Fitting a helical minibinder to a bacterial acylphosphatase

How does a protein hold on to a surface that is partly bare backbone and partly long, charged side chains? This site on a bacterial acylphosphatase poses that problem. A glycine-rich loop offers peptide groups and little else to grasp, while its surroundings carry arginines, a lysine, aromatic rings and a few small hydrophobic groups. A binder has to match this mixed surface closely enough to make up for the water it displaces.

The target sequence is: MQRVKLTVHGRVQGVGYRYHTQQQAQQLGLVGYVQNQSDGTVEIVAEGDAAAIQQLLSWTQQGPPAARVERVESEALAAGQPFSAFEISK

The starting design is a helical minibinder of 87 residues: SEKAKEVFKEIKEKNFSPEELKEAVEELKEIIAEMSKSENFDELFEEFLEEFMEMIEAAGLSEDKFDILDDAADEFYKLYDELKKQQ

The two are predicted to dock like this:
């Protein structure tokens, strides 16, 4: 079990990024959240199997068709409050 | 579709309140549902989304109004997926 934070930069808000991230994470069996940030980035916190997290990270580089991802920053997180599902956070 | 373009034009030209924007989003969802009856739904939906995003960029919205339309993009994709399952 690993937990990571991804910060997605680019034209990534207003393009359905959060919905698609949720779909991808749920399909991969990951829990956590995705949230738009006031600075225009998208924050993803994902917890689960290391291979599933790598697959999510790979997908975030492209995002949905309407997105233009410039870069994704990845940071390992310590264990914290448990997640039960992957949710879109406001 | 021409109906969606009219809604986008109104959002850009009229200073909609947040409540009026939410009503426009519901109208746009109805338009998406009509598109689902067409053989080229996928192409129509993709065009709809491109125009929607162009409208958001052009409209110069305050943060609260942008948030409403940003949430709507997620709702449009969810609706599209649900309608595809019905085909």
């Amino acid at each position: 079990m690993q937990r990571v934070k991804l910060t997605v930069h680019g034209r990534v808000q207003g393009v359905g990024y959060r919905y698609h991230t949720q779909q991808q994470a749920q399909q991969l069996g990951l829990v956590g959240y995705v949230q738009n940030q006031s600075d225009g980035t998208v924050e993803i916190v994902a917890e689960g199997d290391a291979a599933a997290i790598q697959q999510l990270l790979s997908w975030t580089q492209q995002g949905p068709p309407a997105a233009r991802v410039e870069r994704v920053e990845s940071e390992a997180l310590a264990a914290g409050q448990p997640f039960s599902a992957f949710e879109i956070s406001k | 579709s021409e109906k969606a373009k009219e809604v986008f034009k109104e959002i850009k030209e009229k200073n909609f309140s947040p409540e009026e924007l939410k009503e426009a989003v519901e109208e746009l969802k109805e338009i998406i549902a009509e598109m689902s009856k067409s053989e080229n739904f996928d192409e129509l939906f993709e065009e709809f989304l491109e125009e929607f995003m162009e409208m958001i960029e052009a409209a110069g919205l305050s943060e609260d109004k942008f948030d409403i339309l940003d949430d709507a993009a997620d709702e449009f994709y969810k609706l599209y997926d649900e309608l595809k399952k019905q085909q």

All the structures here are computed, so every effect on binding is a prediction and not a measurement. Each variant makes one substitution in the parent, meaning the best design so far.

At the start, the binder meets the target with its third and fourth helices. Helix 3 contributes Met53 and Glu57. Helix 4 presents a stripe of residues from Phe66 to Asp81, running from the target's loop at Gln13 to Gly16 onto the target helix that carries Arg18, Tyr19 and His20.

Grafting A73T onto the starting design improves its predicted grip on the target. Ala73, on binder helix 4, only grazes the target's Gly14, Val15 and Gly16, and threonine does the same. The somewhat larger side chain may fill the space beside the loop better, but no new contact accounts for the gain. This variant becomes the parent.

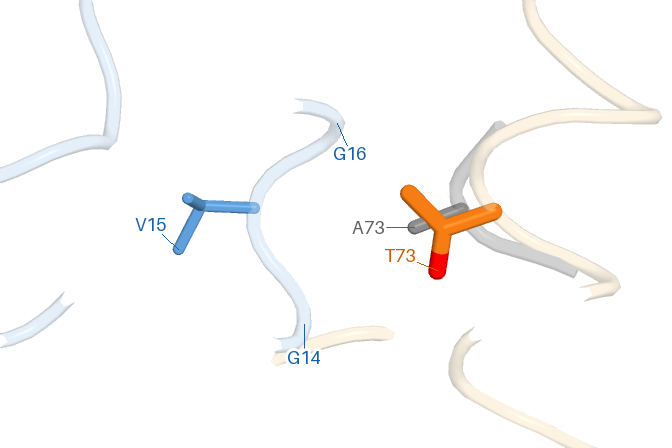
A73T is shown with the old side chain in gray, the new one in orange, and the target's Gly14, Val15 and Gly16 in blue. Here and below, any dashes link polar atoms that lie close in one sampled model; the text follows the consensus of the predictions, so the two can differ.

If the parent is edited by L49I, it is expected to bind the target much more strongly. Neither leucine nor isoleucine at this helix 3 position keeps up a contact with the target, but the binder's Phe66 now also rests against target Gly14. Moving the side chain's branch point may adjust how the binder's helices sit together, although that is only an inference. L49I is carried forward with A73T.

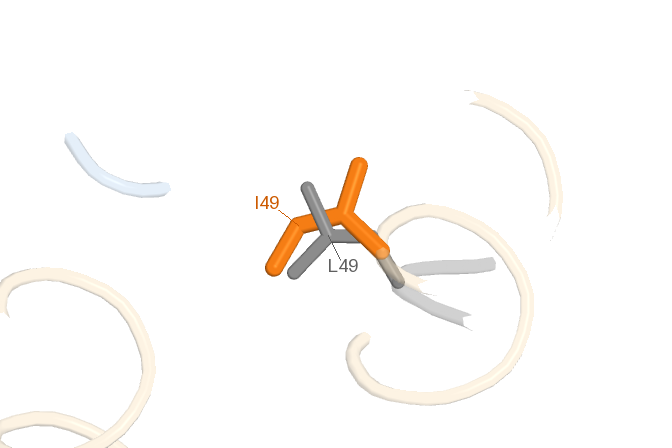
L49I is shown in the binder, with no target residue near enough to draw.

With D71A, the modelled binder appears to bind about as tightly as the parent. Asp71, on helix 4, forms salt bridges with the target's Arg18 and Lys90, whereas alanine merely brushes Arg18. Charge pairs near solvent often bring little net benefit because water serves both partners well, which may be the case here. The parent keeps Asp71.

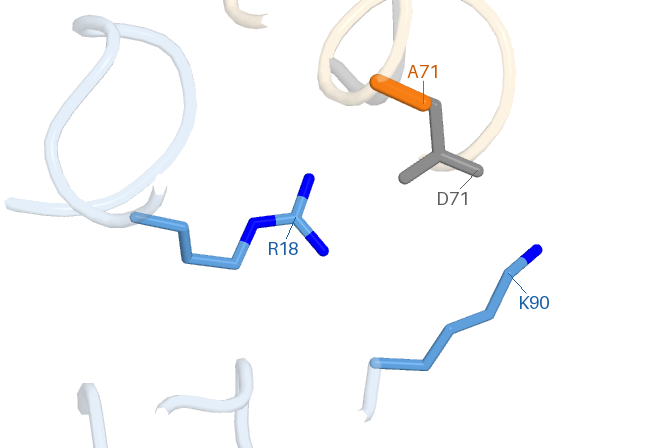
D71A is shown beside the target's Arg18 and Lys90.

F66A yields a binder that is predicted to grip the target about as firmly as the parent. The phenylalanine on helix 4 lies against target Gln13 and Gly14, and alanine gives up that contact. Nearby, binder Asp70 loses its hydrogen bonds to target Gly14 and Asn36 and its salt bridge to Arg18. It gains a backbone hydrogen bond to Arg18, however, and binder Thr73 settles against Gly14, so the rearrangement may offset the losses. Phe66 stays.

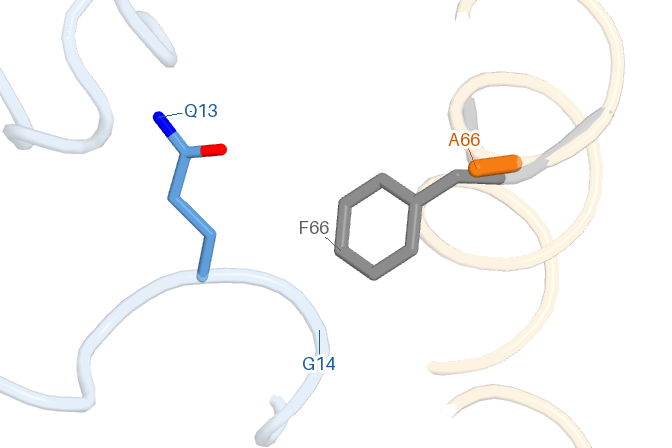
F66A is shown beside the target's Gln13 and Gly14.

In the presence of E57D, computed binding appears essentially unaffected. Glu57 on helix 3 pairs with the target's Arg11, and aspartate keeps that salt bridge despite being one carbon shorter. The long, flexible arginine can presumably accommodate either reach. The parent retains glutamate.

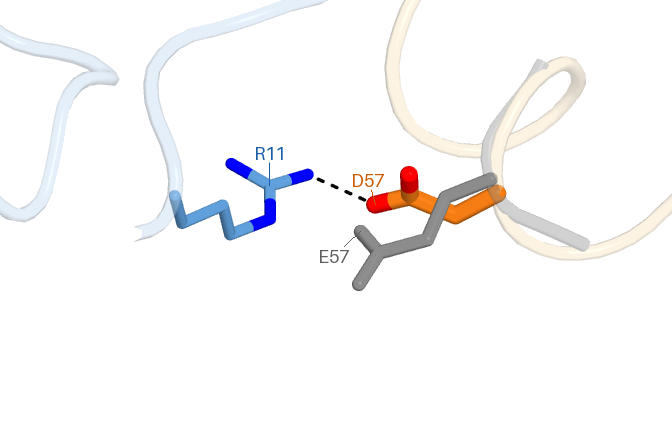
E57D is shown with the target's Arg11.

The D70W change seems to hurt predicted binding badly. Asp70, on helix 4, sits against target Gly14 and hydrogen bonds to its backbone, while also pairing with Arg18 and hydrogen bonding to Asn36. With tryptophan, the binder cannot be placed reliably, so its new contacts are unknown. A bulky ring is probably a poor substitute for a compact carboxylate among these hydrogen bond donors, and the substitution is dropped.

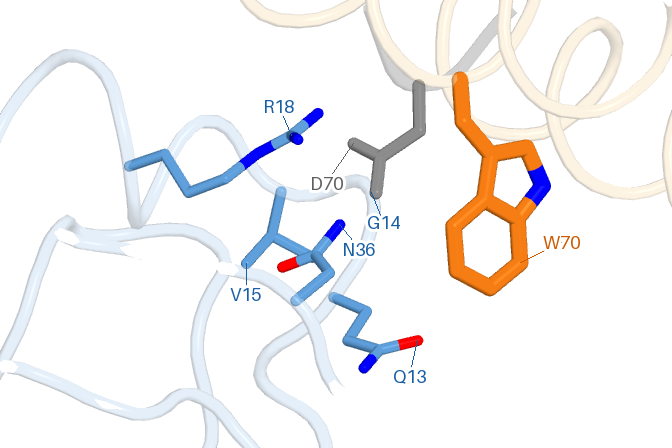
D70W is shown with the target's Gln13, Gly14, Val15, Arg18 and Asn36.

Introducing Y77I into the parent greatly loosens its predicted grip. Tyr77, further along helix 4, lies against the target's Gly16, Tyr19 and His20. The isoleucine variant has no trustworthy bound arrangement to inspect. A plausible reading is that a broad, flat ring can span glycine backbone and aromatic neighbours in a way that a short, branched chain cannot. Tyr77 stays.

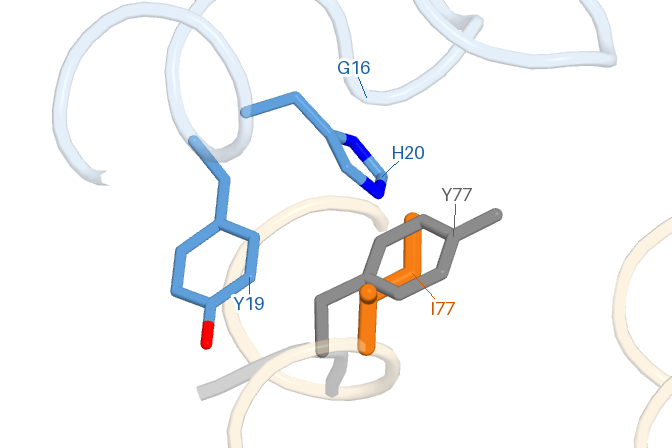
Y77I is shown with the target's Gly16, Tyr19 and His20.

If the parent takes on D74V, it is predicted to bind more strongly. Asp74, on helix 4, lies against target Arg18 and Tyr19, forming a salt bridge with the first and a hydrogen bond to the backbone of the second. Valine trades all this for a hydrophobic contact with target Ile88. Meanwhile, binder Asp70 gains a backbone hydrogen bond to Arg18, and binder Tyr77 loses its contact with target Gly16. Perhaps the aspartate's polar bonds do not repay the cost of stripping water from its charge. D74V joins A73T + L49I in the parent.

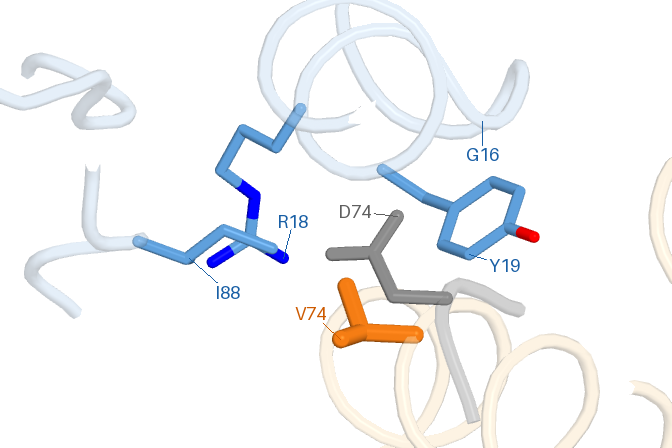
D74V is shown with the target's Gly16, Arg18, Tyr19 and Ile88.

With D70A, the binder appears in the model to bind less tightly. Alanine keeps the backbone hydrogen bond to target Arg18, which needs no side chain, but loses the salt bridge and the links to target Gly14 and Asn36. Binder Phe66 also comes away from Gly14. Since both a small and a large replacement fare worse, the carboxylate itself probably matters. The parent keeps Asp70.

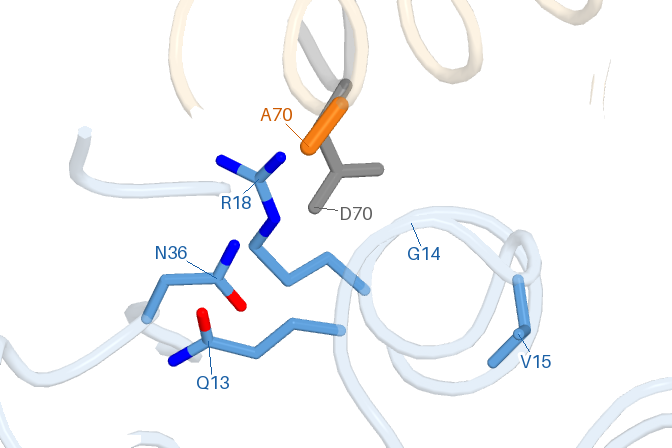
D70A is shown with the target's Gln13, Gly14, Val15, Arg18 and Asn36.

I56Q yields a binder whose computed grip is less firm than the parent's. Ile56 on helix 3 has no lasting contact with the target, and glutamine only skims target Gly14, so the interface offers little explanation. A polar side chain here may disturb hydrophobic packing within the binder. The substitution is not kept.

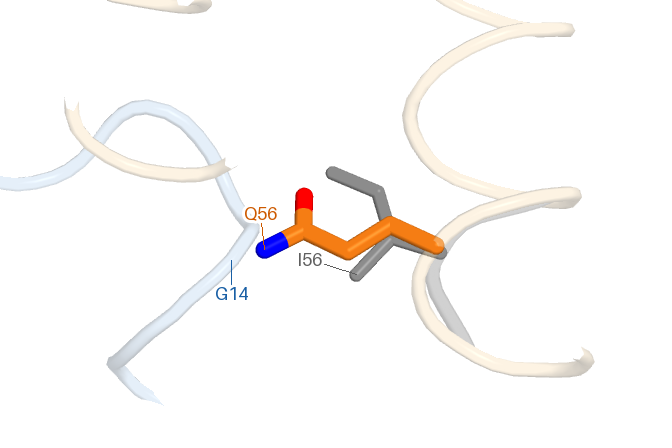
I56Q is shown near the target's Gly14.

In the presence of E51D, predicted binding stays about the same. Neither acid at this helix 3 position engages the target, and the charge is conserved. Binder Met53 picks up a contact with target Gly14, without evident benefit. The parent is unchanged.

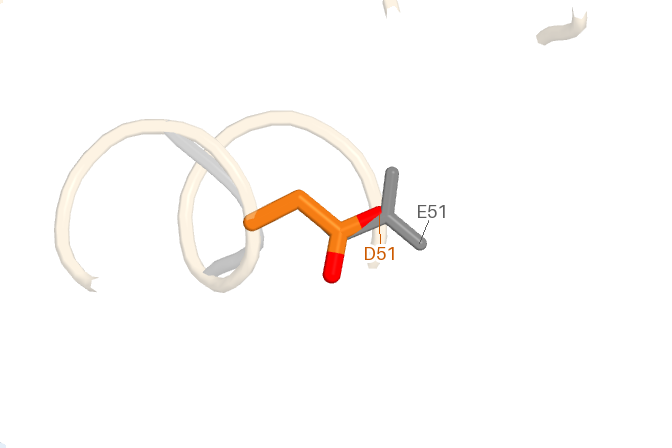
E51D is shown in the binder, with no target residue close enough to appear.

The V7I change seems to do little to modelled binding. Position 7 is on helix 1, where neither valine nor the slightly larger isoleucine reaches the target. The contact between binder Met53 and target Gly14 appears here too, again to no clear effect. Val7 remains.

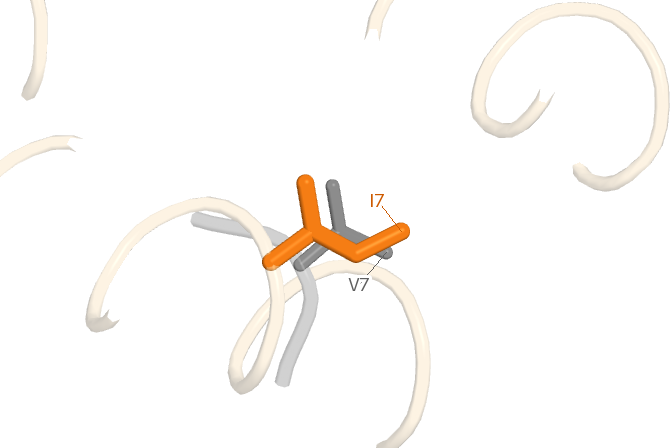
V7I is shown in the binder, too far from the target for any of its residues to be drawn.

Grafting E57Y onto the parent leaves its predicted grip roughly unchanged. The glutamate's salt bridge with target Arg11 disappears. In its place, tyrosine lies against the target's Arg11, Gly14 and Val15 and hydrogen bonds to the backbone of Gln13. The two kinds of interaction may be worth about the same, a reminder that a busier interface need not be a better one. Glu57 stays.

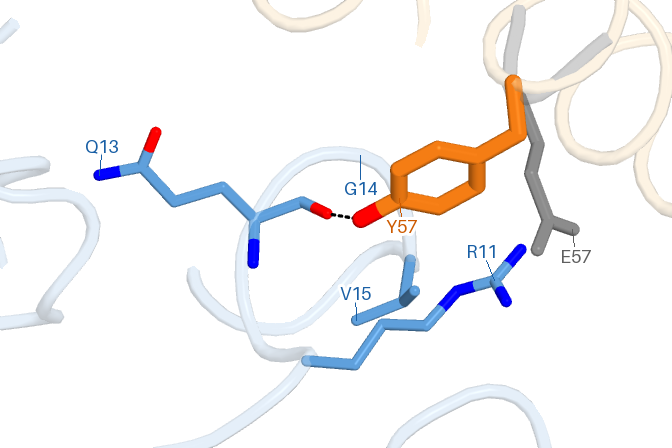
E57Y is shown with the target's Arg11, Gln13, Gly14 and Val15.

If the parent is edited by M53S, it is expected to bind far less strongly. Met53 reaches from helix 3 to nestle against the target's Val15 and Ala66. Serine makes only glancing contact with those residues and with Arg11 and Gly14. Being short and polar, it probably leaves this hydrophobic patch poorly covered. The parent keeps methionine.

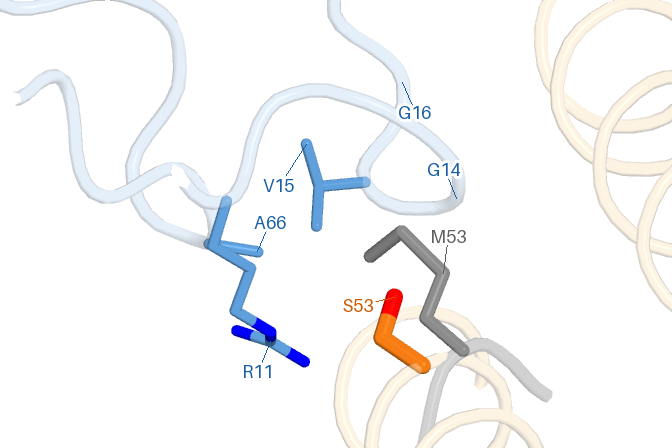
M53S is shown with the target's Arg11, Gly14, Val15, Gly16 and Ala66.

With V74F, the binder is predicted to bind much less tightly. Valine fits against target Ile88, while the phenylalanine variant yields no dependable model of the complex. The ring is likely too large for the space between the two proteins. Taken with D74V, this suggests that hydrophobicity helps at position 74 only within a size limit. Val74 stays.

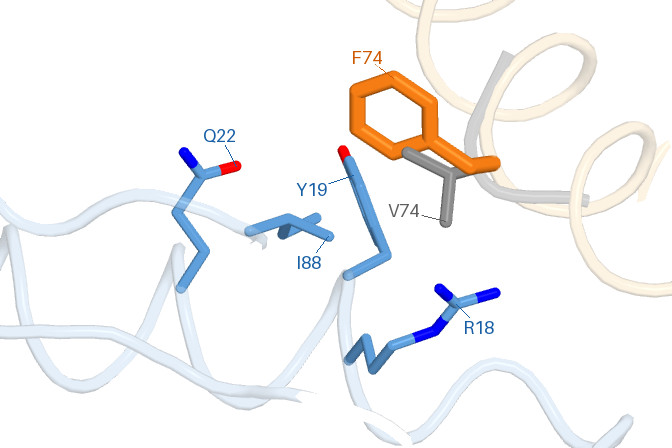
V74F is shown with the target's Arg18, Tyr19, Gln22 and Ile88.

E39P yields a binder that, in the prediction, grips about as firmly as the parent. Position 39 lies in a binder loop, and neither residue has a steady contact with the target. Proline restricts the backbone, which this loop apparently tolerates without gaining anything. The substitution is not carried forward.

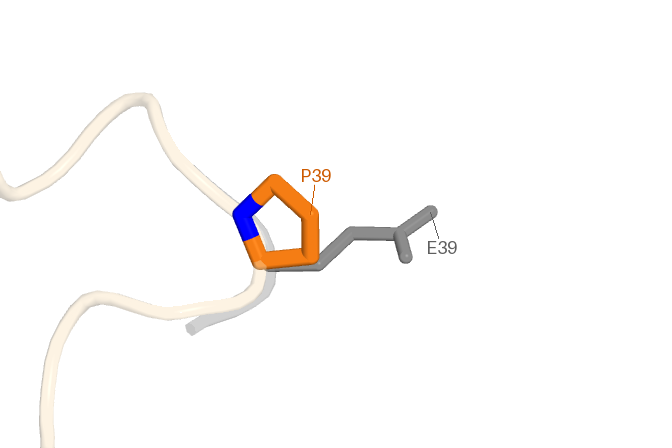
E39P is shown in the binder, with no target residue in drawing range.

In the presence of K78N, computed binding appears largely unaffected. Lys78 on helix 4 lies along target Tyr19 and hydrogen bonds to Gln22, whereas the shorter asparagine just grazes Tyr19. Binder Met53 again adds a contact with target Gly14. The lysine's interactions may be worth little because they tie down a flexible side chain. The parent stays as it is.

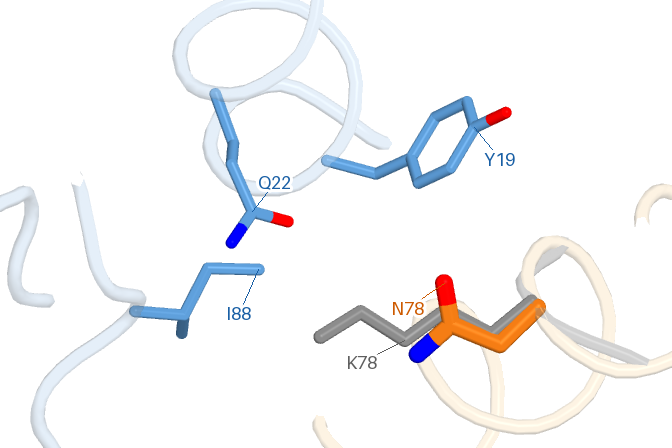
K78N is shown with the target's Tyr19, Gln22 and Ile88.

The best design overall is L49I + A73T + D74V. It is predicted to bind far better than the starting design, and its interface is modelled with confidence.

Its sequence is: SEKAKEVFKEIKEKNFSPEELKEAVEELKEIIAEMSKSENFDELFEEFIEEFMEMIEAAGLSEDKFDILDDATVEFYKLYDELKKQQ

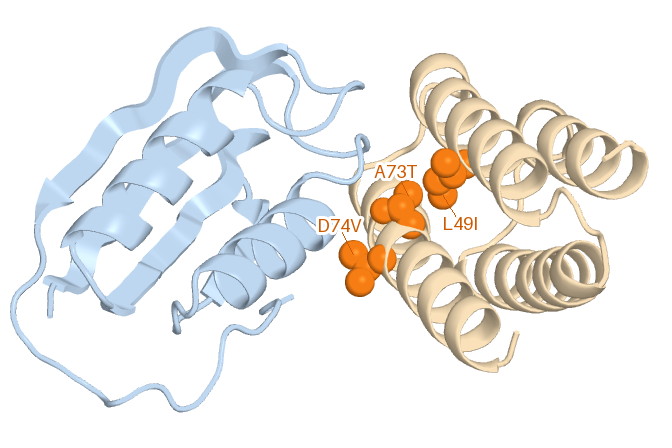
The final complex is shown with the target in pale blue, the binder in pale orange, and the side chains changed by L49I + A73T + D74V as orange spheres.

For this target, the predictions favor a binder anchored by different chemistries in different places. Binder position 70 wants a compact acid to meet the target's Gly14 backbone, Arg18 and Asn36. Position 53 wants a long hydrophobic side chain, such as methionine, over target Val15 and Ala66. Position 77 wants an aromatic ring, such as tyrosine's, against target Tyr19 and His20. Between these anchors, modest side chains do best, with threonine at binder position 73 beside the glycine-rich loop and valine at 74 against target Ile88. Isoleucine is favored at binder positions 49 and 56, probably for support from behind the interface.

The predictions are more permissive at binder positions 57, 66, 71 and 78, where individual contacts can be traded or lost at little cost. What they disfavor is a bulky ring at 70 or 74, removal of the acid at 70 or the ring at 77, and polar replacements for the hydrophobic residues at 53 and 56.